Client: My target is the molybdenum cofactor biosynthesis protein MoaE from a Vulcanimicrobiota bacterium: MNSVLELVDIVYEPIDPGRLEATRRPCDGAAVTFFGRVRGYADDARSIAALSYESYEPMARAELGAIAREARERYGDVNVAIVHRVGDVLPGEISVGIVVSAAHRAAAFDACRYAIEEVKRRAPIWKKERYADGASAWKENSAP

My starting design is a 65-residue minibinder: MKFKEHTLEELEEIAKELNKLIRIPGDPFTDEMIKRFLKFHGVNPDEIVIKYGYEDGKRKVILEV

Predicted starting complex, target first:
Amino acid sequence: MNSVLELVDIVYEPIDPGRLEATRRPCDGAAVTFFGRVRGYADDARSIAALSYESYEPMARAELGAIAREARERYGDVNVAIVHRVGDVLPGEISVGIVVSAAHRAAAFDACRYAIEEVKRRAPIWKKERYADGASAWKENSAP
Amino acid sequence: MKFKEHTLEELEEIAKELNKLIRIPGDPFTDEMIKRFLKFHGVNPDEIVIKYGYEDGKRKVILEV
């Protein structure tokens, strides 16, 4: 059986956390999970009706794959799964899921932090917040 | 990353695709992401000139050899 399970994907359906966790290997004693979820309220307290995610998917897949490989190069024997949802994502739903598994926790944490920061910095995935009052706004990918 | 030769017509098509991705003023499609987009299409950003302008209230990118 392969000792490295890479999962990178762009999906239109709800993200299944089990799909991400299934990439964990028997040798992995630690896993770190990051879920980005759509908030119910924006920073200015407006009620969010949905986030509409768009992507340039061929490049997005390539960038997610590169990020996963870079994490393994930097932090050793880690397994990295990254799935981003596109389309309309409702409050409470997962927009991006990352699971990093490794023998020990330090590498798992470091690789997970690296993965999410690089996704936000360089993946061609962007979002438009739609508010309950009918207004909308595009949001920056790199905003904290 | 492997770079390819492109005709001017091919560069114009790549620029047209890039400009579809730039939707509003202040679009977070940064200079770094533009360079990554070009590299994804096999264009060496060090061998072209990237120029910026506006059209219909939207940021526009022009690629020149």

What does the site look like?

Consultant: The structures and binding outcomes here all come from computation, not experiment. Binder Leu21, Phe29, Phe37 and Phe40 cover a largely nonpolar target surface including Tyr56, Met59 and Trp126. Binder Arg23, Glu32 and Arg36 form salt bridges with target Glu54, Arg121 and Glu63, respectively. This design is our first reference, and any mutant that ranks better replaces it.

Client: What happens with Leu21→Phe, Arg23→Leu and Phe37→Tyr?

Consultant: Predicted binding is reduced. The edits remove the charge paired with target Glu54 and enlarge two side chains against Tyr56, but no reliable pose emerges to show which matters.

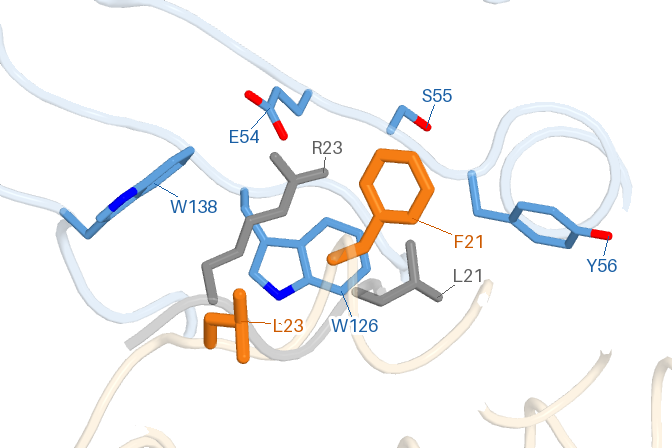
Leu21→Phe and Arg23→Leu near target Glu54, Tyr56 and Trp126, with old side chains gray, new ones orange and target residues blue. These views use one predicted model apiece and draw its polar contacts as dashes; the text follows the consensus of the predictions, so the two can differ.

Client: And Arg36→Trp, in the second helix?

Consultant: It ranks worse, with no dependable placement. Arginine pairs with target Glu63 despite the nearby positive Arg122, and a bulky neutral ring probably suits this charged patch poorly.

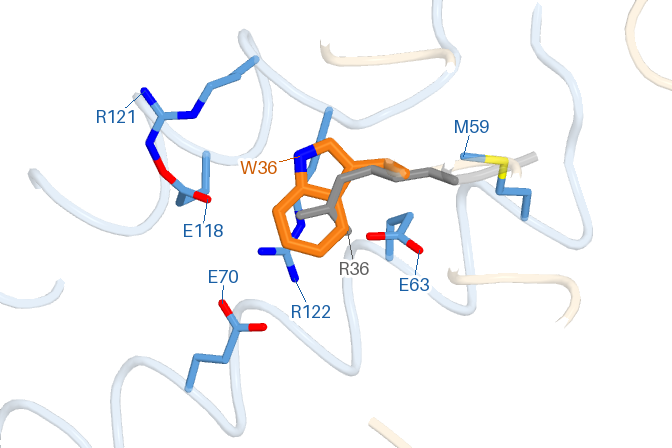
Arg36→Trp near target Glu63, Arg121 and Arg122.

Client: What about Arg23→Lys with Glu32→Val?

Consultant: Predicted affinity is higher, making this the reference. Lys23 keeps the salt bridge to target Glu54 and also lies against Trp126 and Trp138. Val32 gives up the bridge to target Arg121. Added packing may outweigh that loss, though neither edit is isolated.

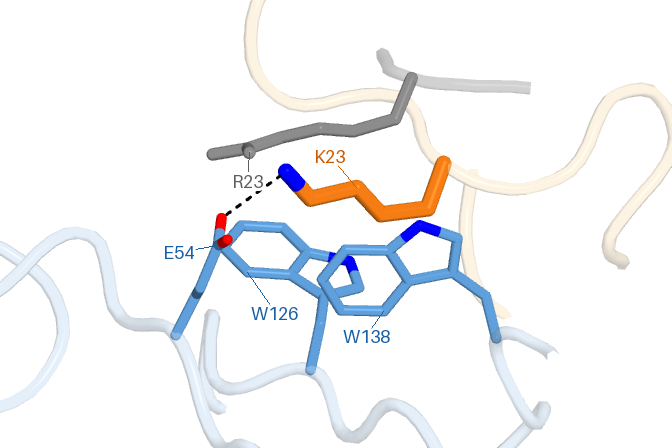
Arg23→Lys beside target Glu54, Trp126 and Trp138.

Client: Ile24→Pro and Phe40→Val?

Consultant: That mutant ranks far worse, and its pose is uncertain. Valine probably cannot span target Tyr56, Pro58, Met59 and Ala62 as Phe40 does, while proline may distort the binder loop beside target Trp138.

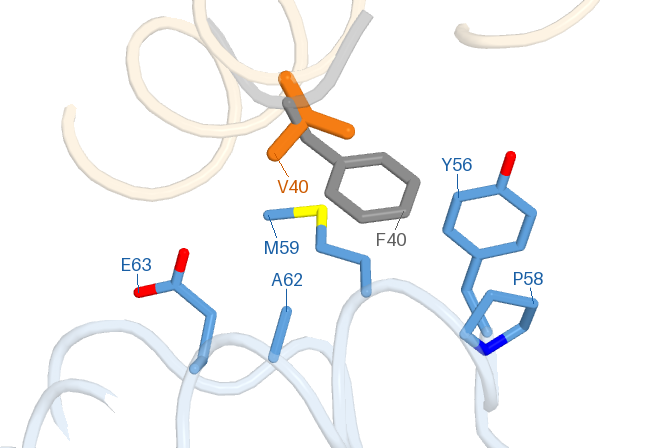
Phe40→Val facing target Tyr56, Pro58, Met59 and Ala62.

Client: How does Lys23→Tyr fare?

Consultant: It is predicted to bind worse. Tyrosine loses the salt bridge to target Glu54 and the packing on both tryptophans, and the binder shifts. A flexible, positive side chain seems to fit this reference better.

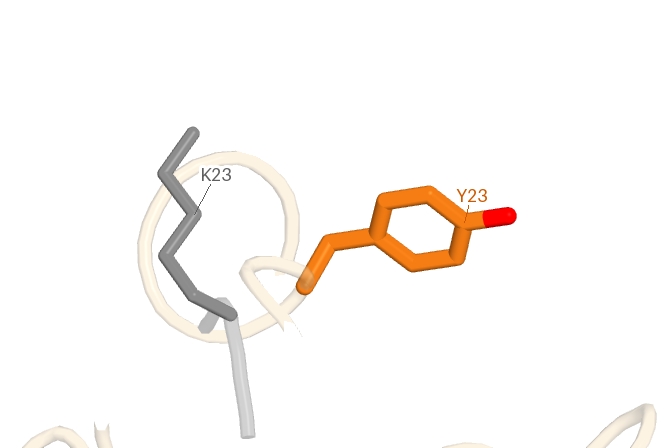
Lys23→Tyr, with the old binder laid onto the new pose.

Client: And Met33→Gln, in the second helix?

Consultant: Predicted binding is improved, and the edit is kept. Methionine rests on target Trp126. Glutamine retains that contact, packs against Arg122, and hydrogen-bonds to Trp126 and the Ala123 backbone. Its amide, both donor and acceptor, probably satisfies polar groups that methionine cannot.

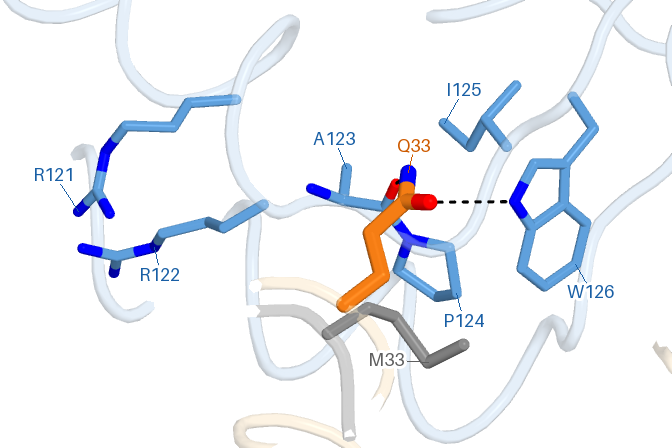
Met33→Gln among target Arg122, Ala123 and Trp126.

Client: What do the loop edits Pro28→Gln and Asn44→Asp do?

Consultant: Together they are predicted to be deleterious. Gln28 gains a backbone hydrogen bond to target Trp126 but loses proline's packing on Trp138 and Glu140, possibly a poor trade here. Binder position 44 has no lasting target contact either way.

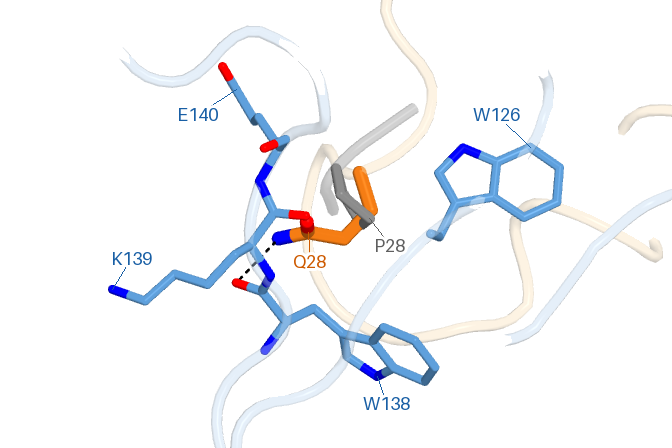
Pro28→Gln near target Trp126, Trp138 and Glu140.

Client: Suppose Pro28→Gln comes with Ile24→Gln, Asp27→Gly and Lys39→Ile?

Consultant: This ranks better, and all four edits carry forward. The backbones of binder Gly26 and Gln28 hydrogen-bond to target Trp126, and binder Glu17 bonds to target Tyr56, although Lys23 loses its salt bridge. Gln24 and Ile39 make no stable contact. Glycine may let the loop settle differently, so the value of Gln28 appears to depend on its neighbors.

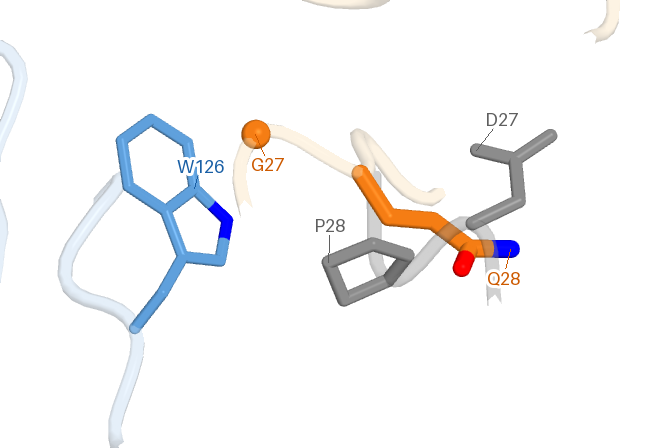
Pro28→Gln and Asp27→Gly near target Trp126, with the old binder laid onto the new pose.

Client: Leu21→Trp, in the first helix?

Consultant: Predicted affinity is lower. Leucine touches target Tyr56, whereas tryptophan also reaches Ser55 and Trp126, and binder Gly26 loses its hydrogen bond. The larger ring may crowd the loop, offsetting its extra contacts.

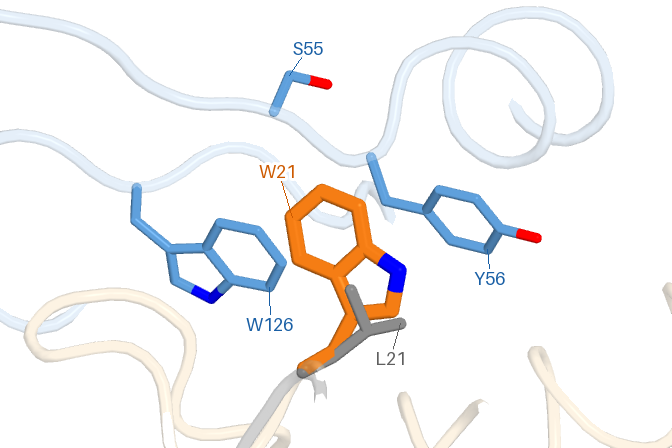
Leu21→Trp against target Ser55, Tyr56 and Trp126.

Client: What of Gly26→Trp, Gly27→Met, Arg36→Leu and Phe37→Val?

Consultant: Predicted binding is sharply reduced, without a trustworthy pose. Leucine cannot pair with target Glu63, valine offers less surface to Tyr56 and Met59, and replacing the glycines restricts the loop. Any of these could contribute.

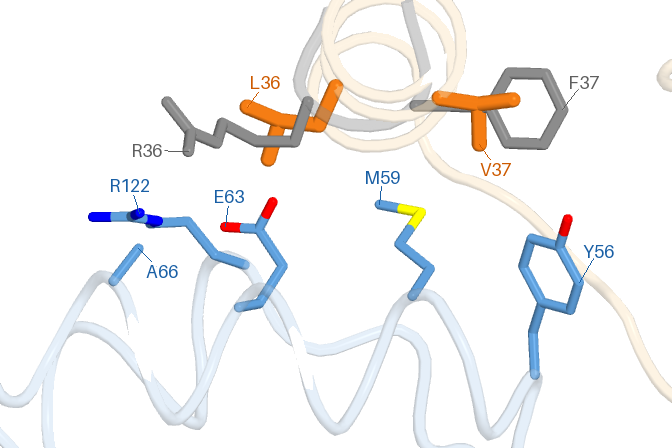
Arg36→Leu and Phe37→Val near target Tyr56, Met59 and Glu63.

Client: And Lys2→Glu?

Consultant: It is predicted to be neutral, so the reference stays. Neither residue holds a target contact. The hydrogen bonds from binder Glu17 and Gly26 disappear, suggesting that neither is essential.

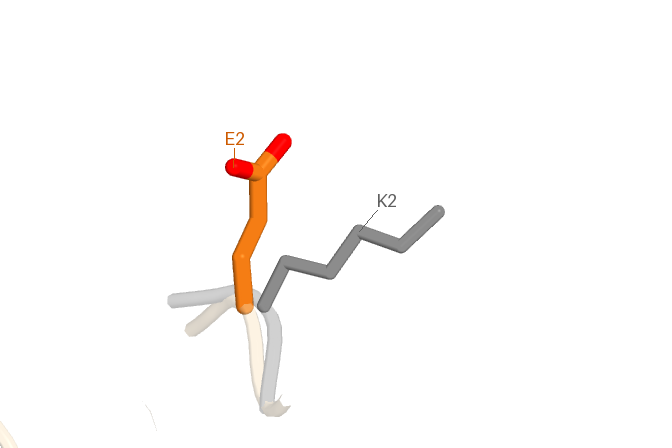
Lys2→Glu on the binder.

Client: How about Gln33→Glu?

Consultant: Predicted affinity is far lower. Glutamate still packs against target Arg122 and gains a hydrogen bond to Trp126, but the Ala123 bond goes, as do the bonds from binder Glu17, Gly26 and Gln28. The likely reason is that a carboxylate, though similar in shape to the amide, cannot donate a hydrogen bond to a backbone carbonyl.

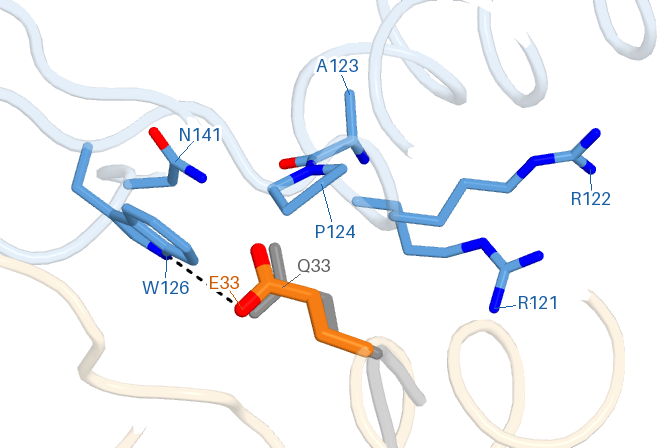
Gln33→Glu beside target Arg122, Ala123 and Trp126.

Client: Glu17→Met, Pro25→Tyr, Arg36→His and Phe40→Thr?

Consultant: The mutant ranks much worse and cannot be placed reliably. In the reference, these positions meet target Tyr56, Trp138, Glu63 and the Met59 patch, respectively. Losing the arginine's charge and the phenyl ring is a plausible cause, but the effects cannot be separated.

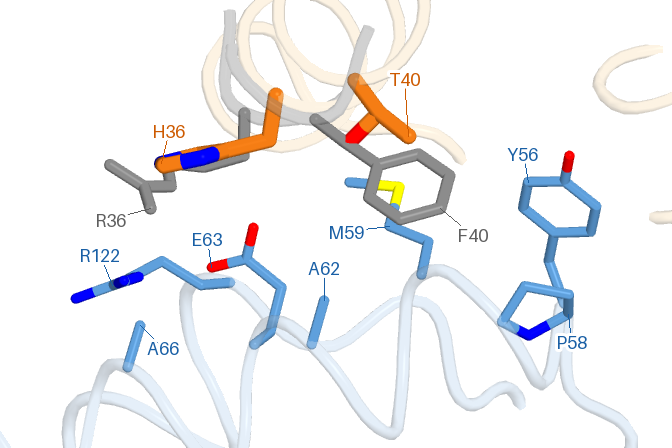
Arg36→His and Phe40→Thr near target Tyr56, Met59 and Glu63.

Client: What comes of Glu17→Gln, Gly26→Ala and Val32→Ile?

Consultant: Predicted binding is essentially unchanged, and the edits are not kept. Gln17 loses the bond to target Tyr56, while Ala26 exchanges a bond to Trp126 for packing on Glu54 and Trp138. Ile32 meets target Arg121 as valine does.

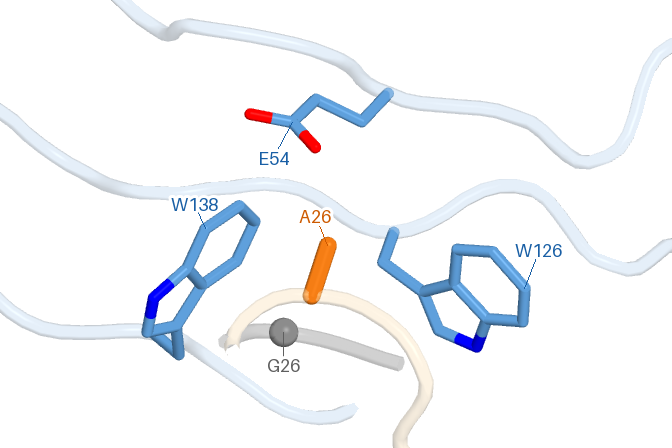
Gly26→Ala near target Glu54, Trp126 and Trp138.

Client: And Lys4→Arg, Ile34→Val and Tyr54→Glu on the binder?

Consultant: The set is predicted to be beneficial and becomes the reference. None of these positions steadily touches the target before or after. Binder Phe29 gains packing on target Met59, but the contacts do not really explain the result.

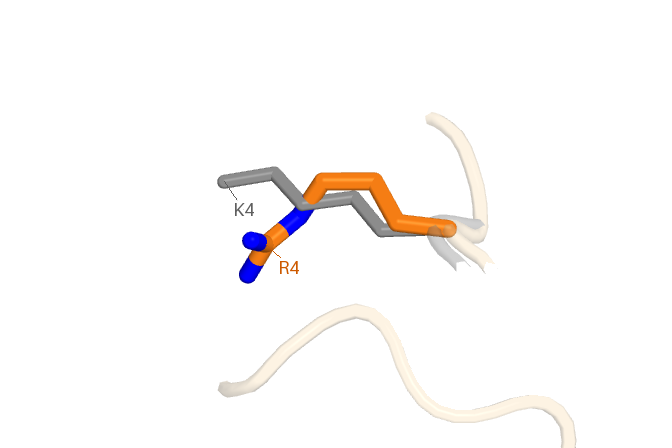
Lys4→Arg on the binder.

Client: What about Gln28→Gly, Gln33→Phe and His41→Trp?

Consultant: This is predicted to bind far worse. Phe33 lies against target Met59, Pro124 and Trp126 but lacks the Ala123 bond, and it may displace binder Phe29, which loses Met59 and Pro124. Gly28 drops the backbone bond to target Trp126, and Trp41, like histidine, only grazes Tyr56.

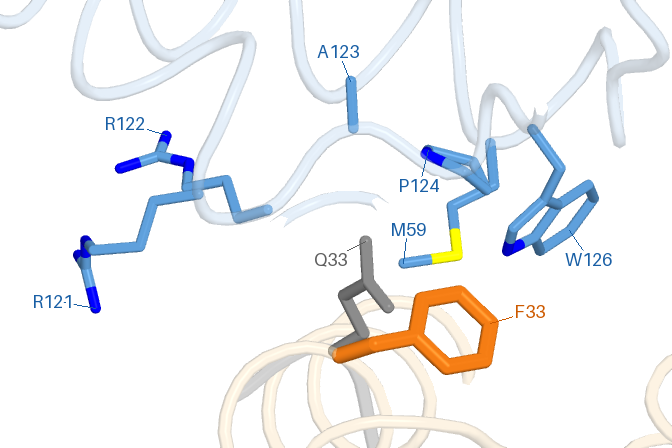
Gln33→Phe among target Met59, Ala123, Pro124 and Trp126.

Client: Val32→Gln, Phe37→Tyr and Phe40→Val?

Consultant: Predicted binding is greatly reduced, with no convincing pose. Val32 normally rests on target Arg121, and both phenylalanines cover Tyr56 and Met59. Adding a hydroxyl to one ring and removing the other may spoil that nonpolar fit.

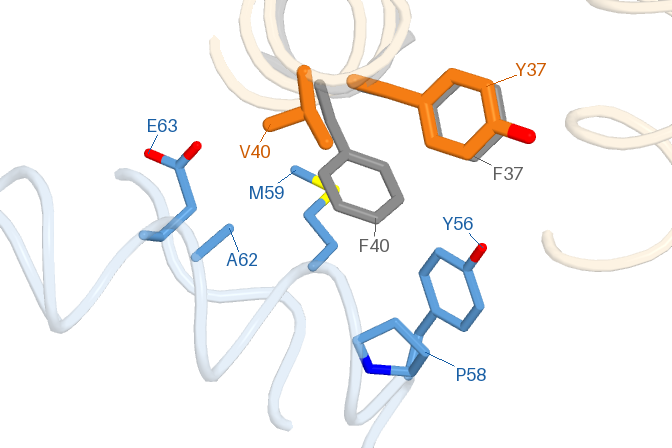
Phe40→Val and Phe37→Tyr facing target Tyr56, Pro58, Met59 and Ala62.

Client: Which design is best overall?

Consultant: The reference that gains Arg4, Val34 and Glu54 ranks far better than the start and has a confidently predicted interface: MKFREHTLEELEEIAKELNKLIKQPGGQFTDVQVKRFLIFHGVNPDEIVIKYGEEDGKRKVILEV

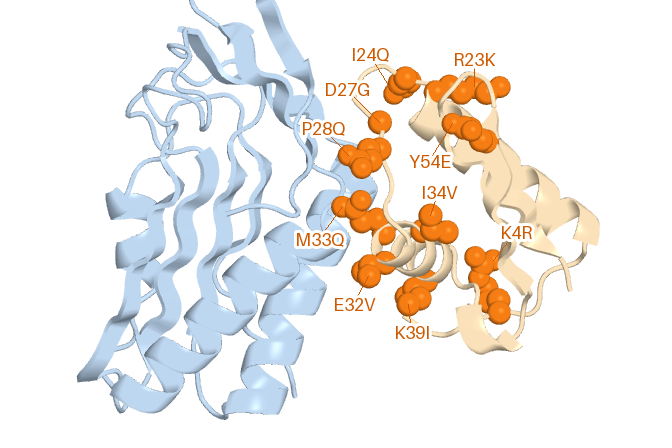
The final complex, with the target pale blue, the binder pale orange and side chains that differ from the start as orange spheres.

Client: So what does this target want from a binder?

Consultant: The predictions favor a helix presenting Phe37 and Phe40 to target Tyr56 and Met59, though every edit to those rings comes with others. Single edits give firmer support to Arg36 opposite target Glu63, a neutral amide at binder position 33 for the Ala123 backbone, and leucine over tryptophan at 21.

In the binder loop, they favor Pro25 on target Trp138, Phe29 across Met59, Pro124 and Trp126, and a backbone bond from Gln28 to Trp126, with Gly27 alongside. A branched nonpolar residue at 32 appears sufficient against target Arg121. The predictions argue against glutamate at 33, bulky aromatics at 21, 23 or 36, and combinations that shrink Phe37 or Phe40.